# Designing a minibinder for eL18

The target is the archaeal large ribosomal subunit protein eL18.

Target sequence: MAKNNPNLVRLIEALKKASHENGAPIWRDIADGLEKPSSRWAEVNLGELERIVEEGETVVIPGKLLGGGNITKAVTVASYRCSGEAKRKLEGAGGRAITLLDLLGSNPTGTEVRVMR

Starting binder: DEERVRELLRILAERARELFALAERMPDAAREREKVERTVESSLRVIAFAAKEGLYDQAKQILPKRLDRFAAKLRRALAQ

The two are predicted to dock like this:
């Protein structure tokens, strides 16, 4: 399945390389998720985060973070795409929206990171 | 609005004092103290964002809920 976005292709390859180099299957898992057609990517709303995650957790989404629902927990979320509404609500609760490369750089072994689909 | 920020800081300070006191009673006090410190940091971000965006009512809802939930968790652990 060919991708037309060279930046996405580079990201996927970086995740696979990092997974191998760090012995961290989580990055390969995320890369595999992003290789799907974008219509099949994860789409996670803030309401789902509020229900599932604990205060202070770090979450990675192989896809999109959307602004539906409410968030009152301080959560760090790494995703490929993040809506402006999701970013604003997450920040309002003291959390952070970061990029996948940001998370990879700060936590290359992927410890204590929850994957959400 | 300085007065609303001062109110939010008071809410945080009162509860943070209790959280630190509870954390010191835990078997792994150093670890729990670190968790309280991170929670205070995230709570300060809530206050800063509220001041920037005018979202004071939201902050007044979030801060007690977060801090009281943490305190309740610690009290339950200490009761065992």
């Amino acid at each position: 399945m060919a991708k037309n976005n060279p930046n996405l292709v580079r990201l996927i390859e970086a995740l696979k390389k990092a997974s191998h180099e760090n012995g961290a299957p989580i990055w390969r898992d995320i890369a595999d998720g992003l290789e799907k057609p974008s219509s099949r990517w994860a789409e996670v709303n803030l309401g789902e985060l509020e229900r599932i995650v604990e205060e202070g957790e770090t979450v990675v989404i192989p896809g999109k973070l959307l602004g539906g629902g409410n968030i009152t927990k301080a959560v760090t979320v790494a995703s490929y795409r993040c809506s402006g509404e999701a970013k604003r609500k997450l920040e309002g609760a003291g959390g952070r929206a970061i990029t996948l490369l940001d998370l990879l750089g700060s936590n290359p072994t992927g410890t204590e990171v929850r994957v959400m689909r | 609005d300085e007065e609303r920020v001062r109110e939010l800081l008071r809410i945080l300070a009162e509860r943070a004092r209790e959280l630190f006191a509870l954390a010191e009673r835990m078997p792994d006090a150093a670890r729990e103290r670190e968790k309280v410190e991170r929670t205070v940091e995230s709570s300060l971000r809530v206050i800063a964002f509220a001041a920037k965006e005018g979202l004071y009512d939201q902050a007044k809802q979030i801060l007690p809920k977060r801090l009281d939930r943490f305190a309740a968790k610690l009290r339950r652990a200490l009761a065992q």

All structures and binding changes here are computer predictions, not laboratory measurements.

## Binder helix 2 and the target helix

Problem: The starting binder serves as the template, the best design so far. How does V46->H/E53->D compare?

Solution: It is predicted to be very damaging, with no reliable binding pose, and like any losing candidate it is discarded. V46 rests against target A93, and E53 forms a salt bridge with target R88. Histidine's polarity or aspartate's shorter reach could be responsible.

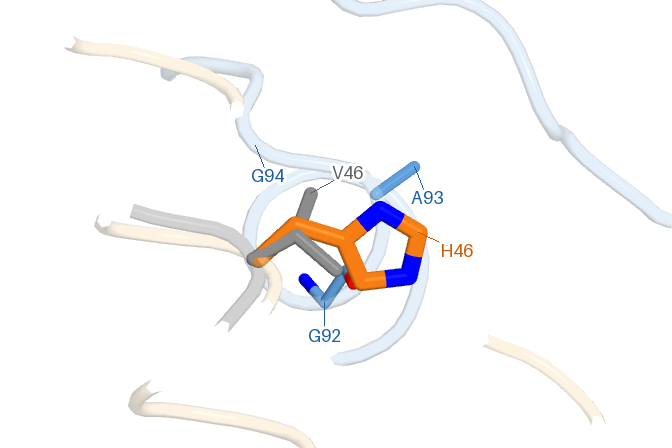
V46->H near target G92, A93 and G94, with the old side chain gray, the new one orange and target residues blue. Here and below, any dashes link polar atoms that lie close in one sampled model; some don't hold up in repeat predictions, and the text doesn't count them.

Problem: What does R45->L/F49->V/L55->I do?

Solution: The modelled interaction gets much weaker and its geometry uncertain. R45 hydrogen-bonds to the target's G94 backbone, which a leucine side chain cannot do. F49 covers target R88, E91 and G92, probably too broad a patch for valine. Binder L55 only grazes R88.

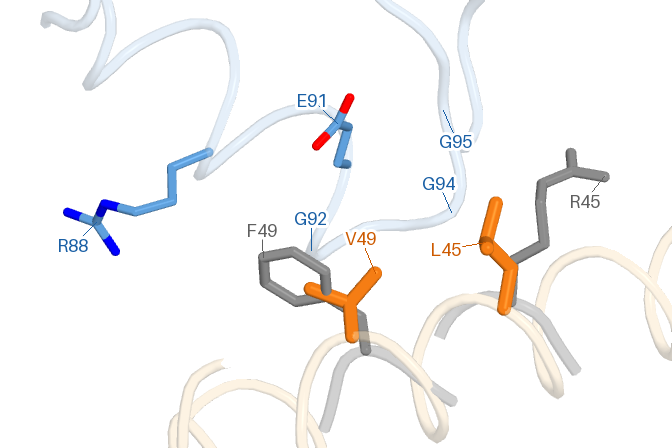
F49->V and R45->L near target R88, E91, G92 and G94.

## The target loops and the bordering helix

Problem: How does the binder fare with L55->D/I62->Y/R66->Y?

Solution: Predicted binding is severely impaired, leaving no dependable pose. Beyond the marginal binder L55, these are close contacts. I62 packs against target T72 and A93, while R66 pairs with target E55 and hydrogen-bonds to the T72 and A93 backbones. Tyrosine lacks the charge for that pairing.

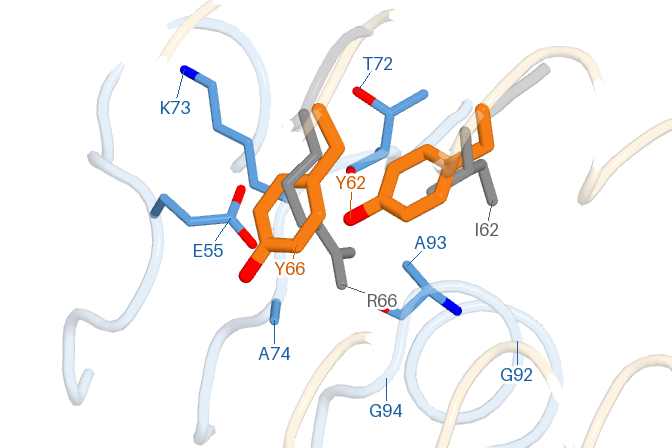
R66->Y and I62->Y, overlaid on the template's pose, near target E55, T72 and A93.

Problem: What follows from R45->Y/I62->L?

Solution: This is expected to reduce affinity sharply, and the binder cannot be placed with confidence. Tyrosine may miss R45's hydrogen bond to target G94. Leucine is as hydrophobic as isoleucine but branches differently, which could alter the fit against target T72 and A93.

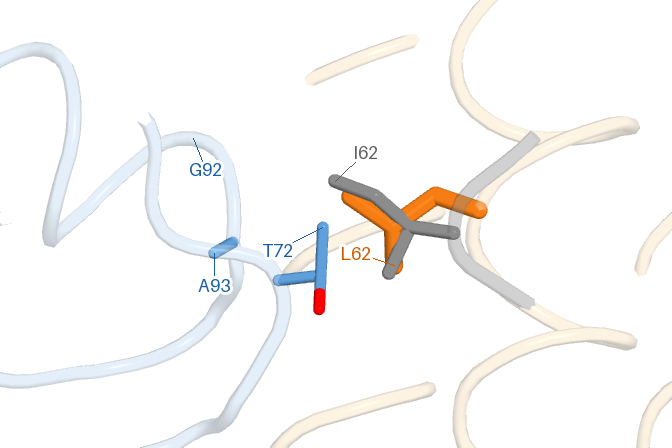
I62->L beside target T72, G92 and A93.

Problem: What is the effect of E53->L/R69->Q/K73->I?

Solution: The modelled interaction weakens greatly, without a clear pose. Leucine cannot keep E53's salt bridge to target R88. Binder R69 and K73 only skim the target, near E55 and E54 respectively, but removing their charges might lessen attraction to that acidic loop.

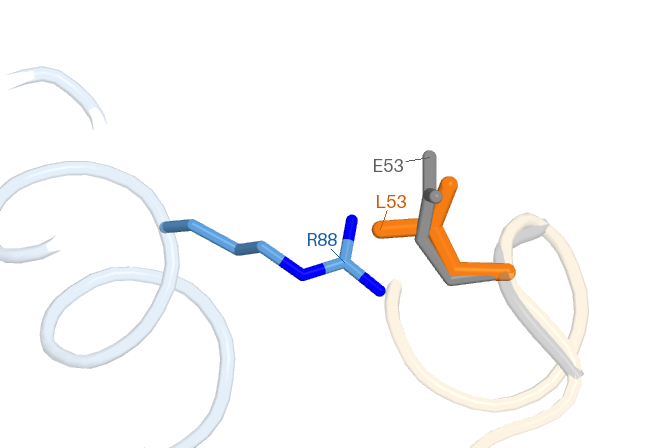
E53->L, overlaid on the template's pose, near target R88.

Problem: How does R45->Q/I62->Y rank?

Solution: It is predicted to be highly damaging, and no convincing complex forms. Glutamine can donate hydrogen bonds but may fall short of target G94. Tyrosine may crowd target T72 and A93, where isoleucine sits.

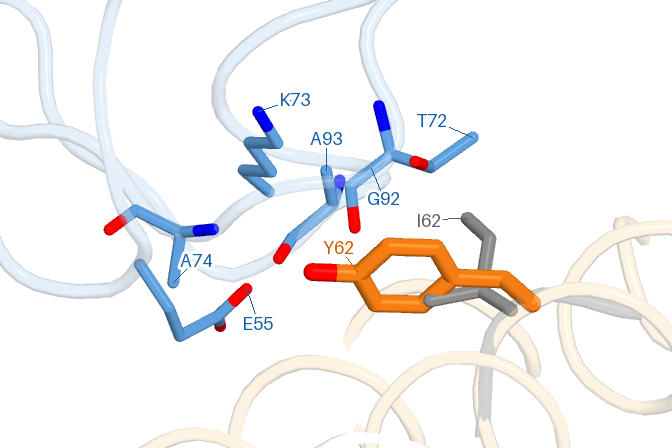
I62->Y, overlaid on the template's pose, near target T72 and A93.

Problem: What happens with V46->T/E53->D?

Solution: Expected affinity drops steeply, and the pose becomes unreliable. Threonine keeps valine's shape but brings a hydroxyl to target A93. Aspartate again shortens the partner of target R88, though it is never tested alone.

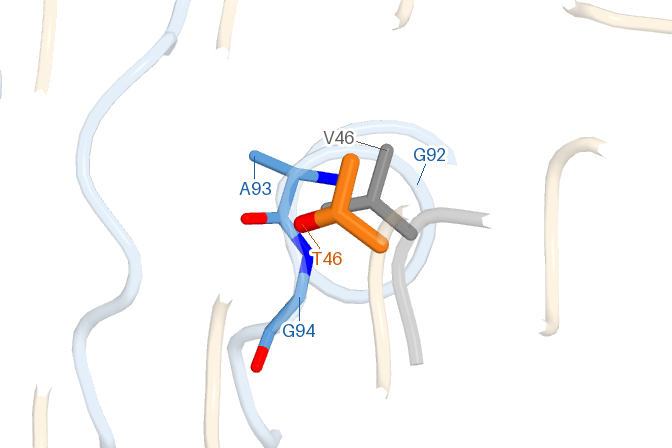
V46->T beside target G92, A93 and G94.

## The patch around target A93 and the supporting helices

Problem: What does A13->D/V46->L/A59->V bring?

Solution: It is predicted to impair binding heavily, with no trustworthy pose. Only V46 has a steady target contact, at A93. Changing the alanines in helices 1 and 3 could disturb the binder's own packing.

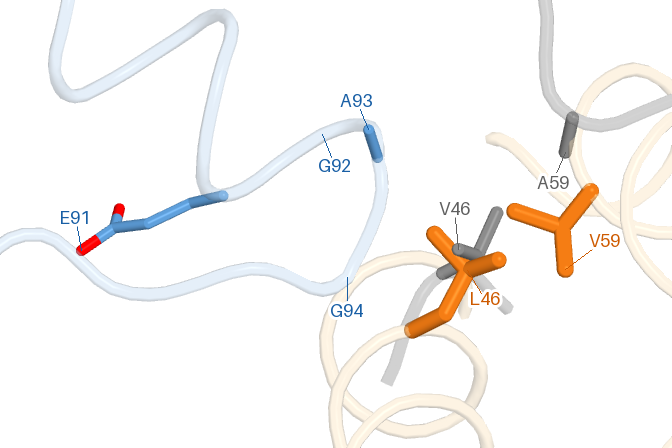
V46->L and A59->V near target E91 through G94.

Problem: How does E2->R, in helix 1, compare?

Solution: The modelled interaction gets far weaker and loses its defined pose. E2 has no lasting contact with the target, so contacts do not explain this. The starting pose may be easily upset, a reason to read the other losses cautiously.

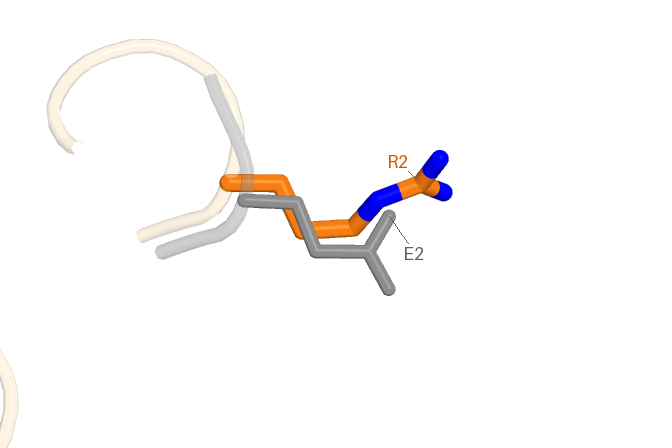
E2->R, with no target residue close enough to draw.

Problem: What comes of F49->G/I62->K/P64->E?

Solution: A large loss of affinity is expected, and the binder's placement is uncertain. Glycine removes the ring covering target R88, E91 and G92, and tends to loosen helices. Lysine brings charge to the packing site at target T72 and A93. P64 makes no steady contact.

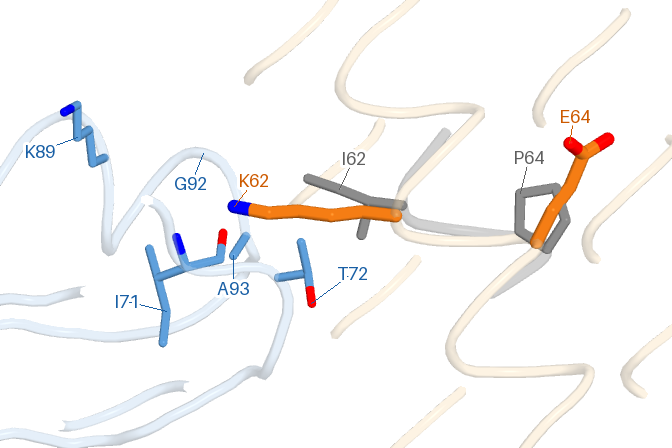
I62->K and P64->E, overlaid on the template's pose, near target T72, G92 and A93.

Problem: What does V46->L do alone?

Solution: On this template it is predicted to be very damaging, with no credible pose. Leucine keeps the hydrophobic character that faces target A93, so its length or branching may matter here, but the contacts do not settle the cause.

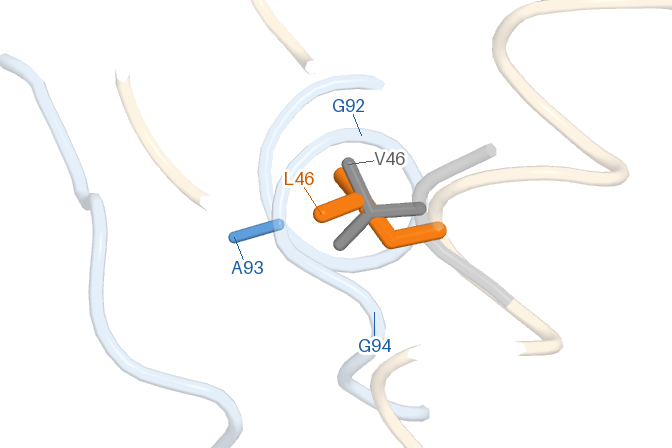
V46->L beside target G92, A93 and G94.

## The arginines facing target G94 and E55

Problem: How does R45->Y/R66->E fare?

Solution: Modelled binding is badly impaired, and no pose is dependable. Both arginines donate hydrogen bonds to the target backbone. Glutamate at 66 cannot, and it would probably repel target E55, the former salt-bridge partner.

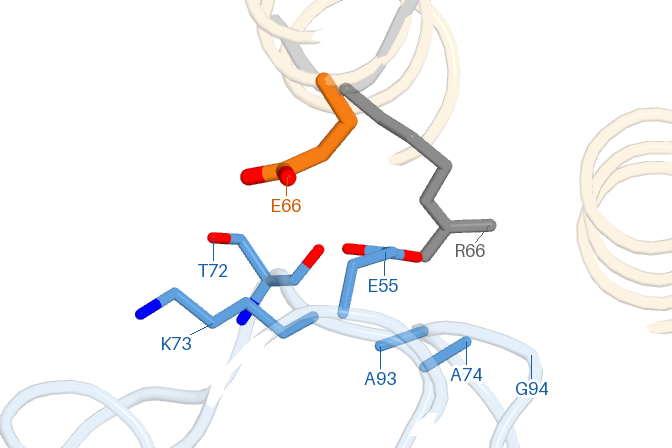
R66->E, overlaid on the template's pose, near target E55, T72 and A93.

Problem: What is the result of S42->R/R45->Q/E53->K?

Solution: It is expected to reduce affinity greatly, leaving the pose unresolved. S42 lies lightly against target E55, A74 and G94, where arginine may be too bulky. Glutamine shortens the donor to G94, and lysine puts a like charge opposite target R88.

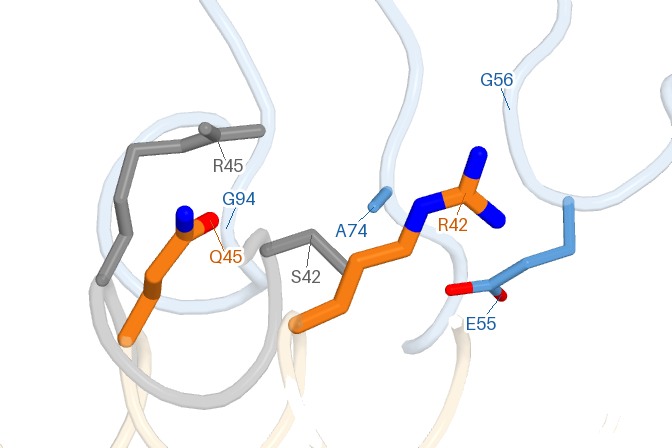
S42->R and R45->Q near target E55, A74 and G94.

Problem: What about R45->K/I62->T?

Solution: The modelled interaction is much weaker, with no reliable arrangement. Lysine keeps the charge but lacks the flat guanidinium group with which arginine can meet target G94. Threonine offers less hydrophobic surface to target T72 and A93.

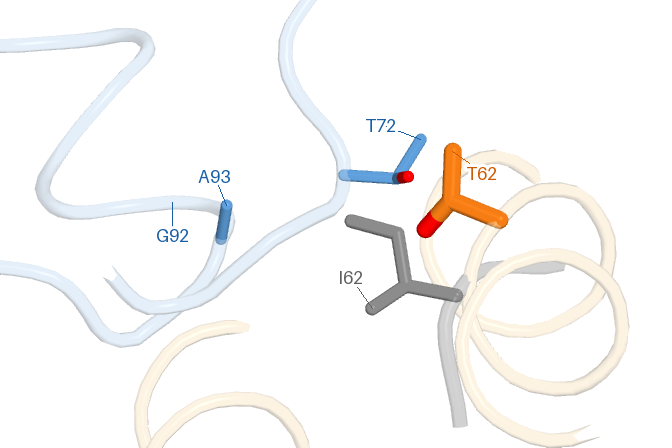
I62->T beside target T72, G92 and A93.

## The interface rim and the scaffold behind it

Problem: How does V36->A, in helix 2, compare?

Solution: It is predicted to be advantageous, and this candidate becomes the template. Neither side chain steadily touches the target, so contacts offer no explanation. Alanine favors helices more than valine does and may steady the helix carrying R45 and F49.

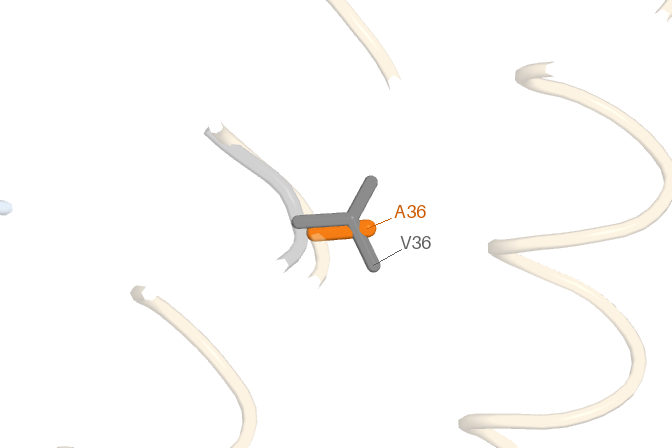
V36->A, with no target residue close enough to draw.

Problem: What does V46->L/K65->L/A71->R do to this template?

Solution: The modelled interaction gets stronger, and all three substitutions are carried forward. L46 packs against target A93, as valine does. Binder position 65 trades a salt bridge with target E50 for packing against T72, and binder R69 gains a hydrogen bond to T72. Binder R71 makes no steady contact.

The closer engagement of T72 may help, but no substitution can take the credit alone. Since V46->L loses on the starting binder, its effect seems to depend on the surrounding sequence.

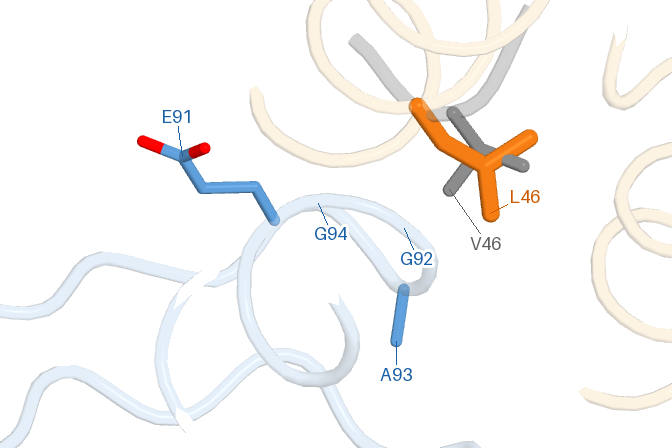
V46->L near target E91 through G94.

Problem: What follows from S42->K/R45->K?

Solution: It is predicted to impair binding severely, and the pose is no longer reliable. R45 now lies against target R96 as well as hydrogen-bonding to G94, and lysine may reproduce neither contact. Lysine at 42 adds bulk where serine just brushes the target.

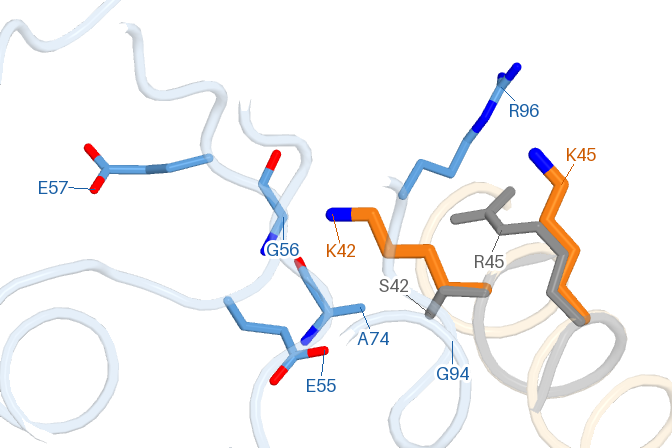
R45->K and S42->K, overlaid on the template's pose, near target E55, G94 and R96.

Problem: How does E2->R/R15->G rank?

Solution: It is expected to enhance affinity and becomes the template. Neither helix 1 position steadily contacts the target before or after, so the gain is unexplained. E2->R loses alone on the starting binder, so R15->G or the intervening substitutions may account for the difference.

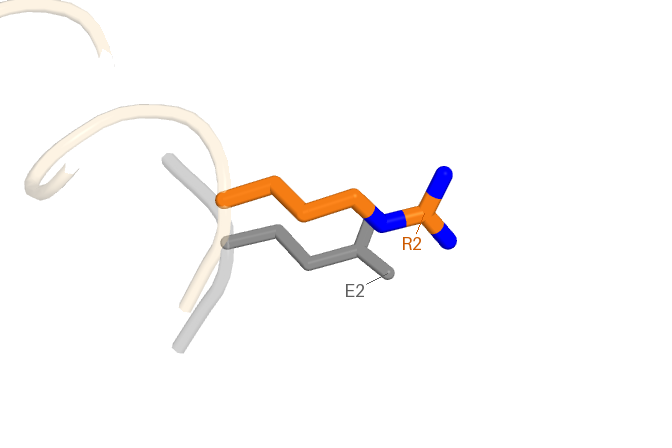
E2->R, with no target residue near enough to show.

Problem: What is the effect of R45->E/Q58->R?

Solution: The modelled interaction gets much weaker, and the template stands. R45 sits close to the like-charged target R96, so glutamate might seem a better match. Yet E45 loses the hydrogen bond and packing at target G94, hardly reaching it, and no longer rests on R96.

Position 58 goes from grazing target G92 to hydrogen-bonding with target N70 and the I71 backbone, while binder L65 loses its packing on T72. The new bonds apparently do not repay the lost contacts.

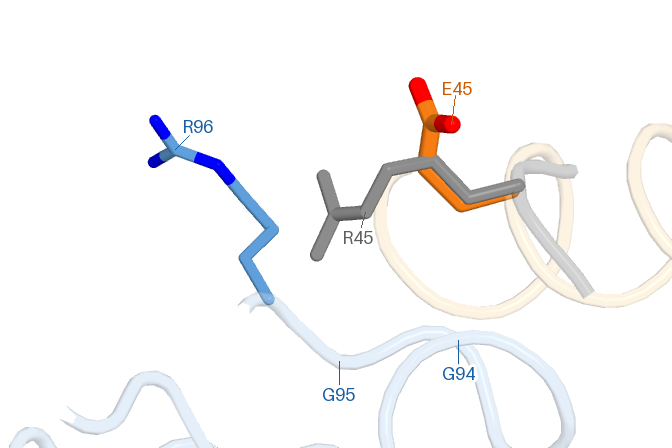
R45->E near target G94, G95 and R96.

## What eL18 wants from a binder

The best design carries E2->R/R15->G/V36->A/V46->L/K65->L/A71->R. It ranks far above the starting binder, with a confidently predicted interface.

Final binder: DRERVRELLRILAEGARELFALAERMPDAAREREKAERTVESSLRLIAFAAKEGLYDQAKQILPLRLDRFRAKLRRALAQ

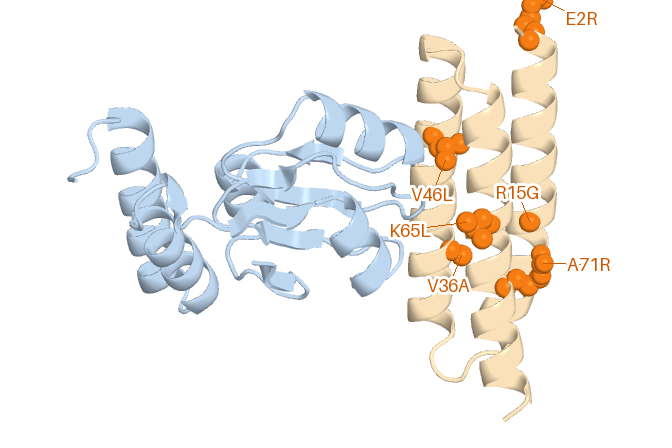
The final complex, with the target pale blue, the binder pale orange and side chains that differ from the start as orange spheres.

The predictions favor long, positively charged hydrogen-bond donors around a hydrophobic center. Binder R45 bonds to the target's G94 backbone, R66 engages target E55 and the T72 and A93 backbones, and R69 pairs with target E50 and bonds to T72. Between them, F49 covers target E91 and G92, while L46, I62 and L65 pack against target A93 and T72.

The predictions argue against replacing R45, F49, I62 or R66, putting polar residues at 46, or lengthening the side chain at 42. Replacing binder E53 also accompanies losses, although its salt bridge to target R88 is not among the final contacts. These warnings all come from combined substitutions, mostly on an apparently fragile starting pose. Positions away from the target matter too, and a substitution that loses on one template can belong to a better design on another.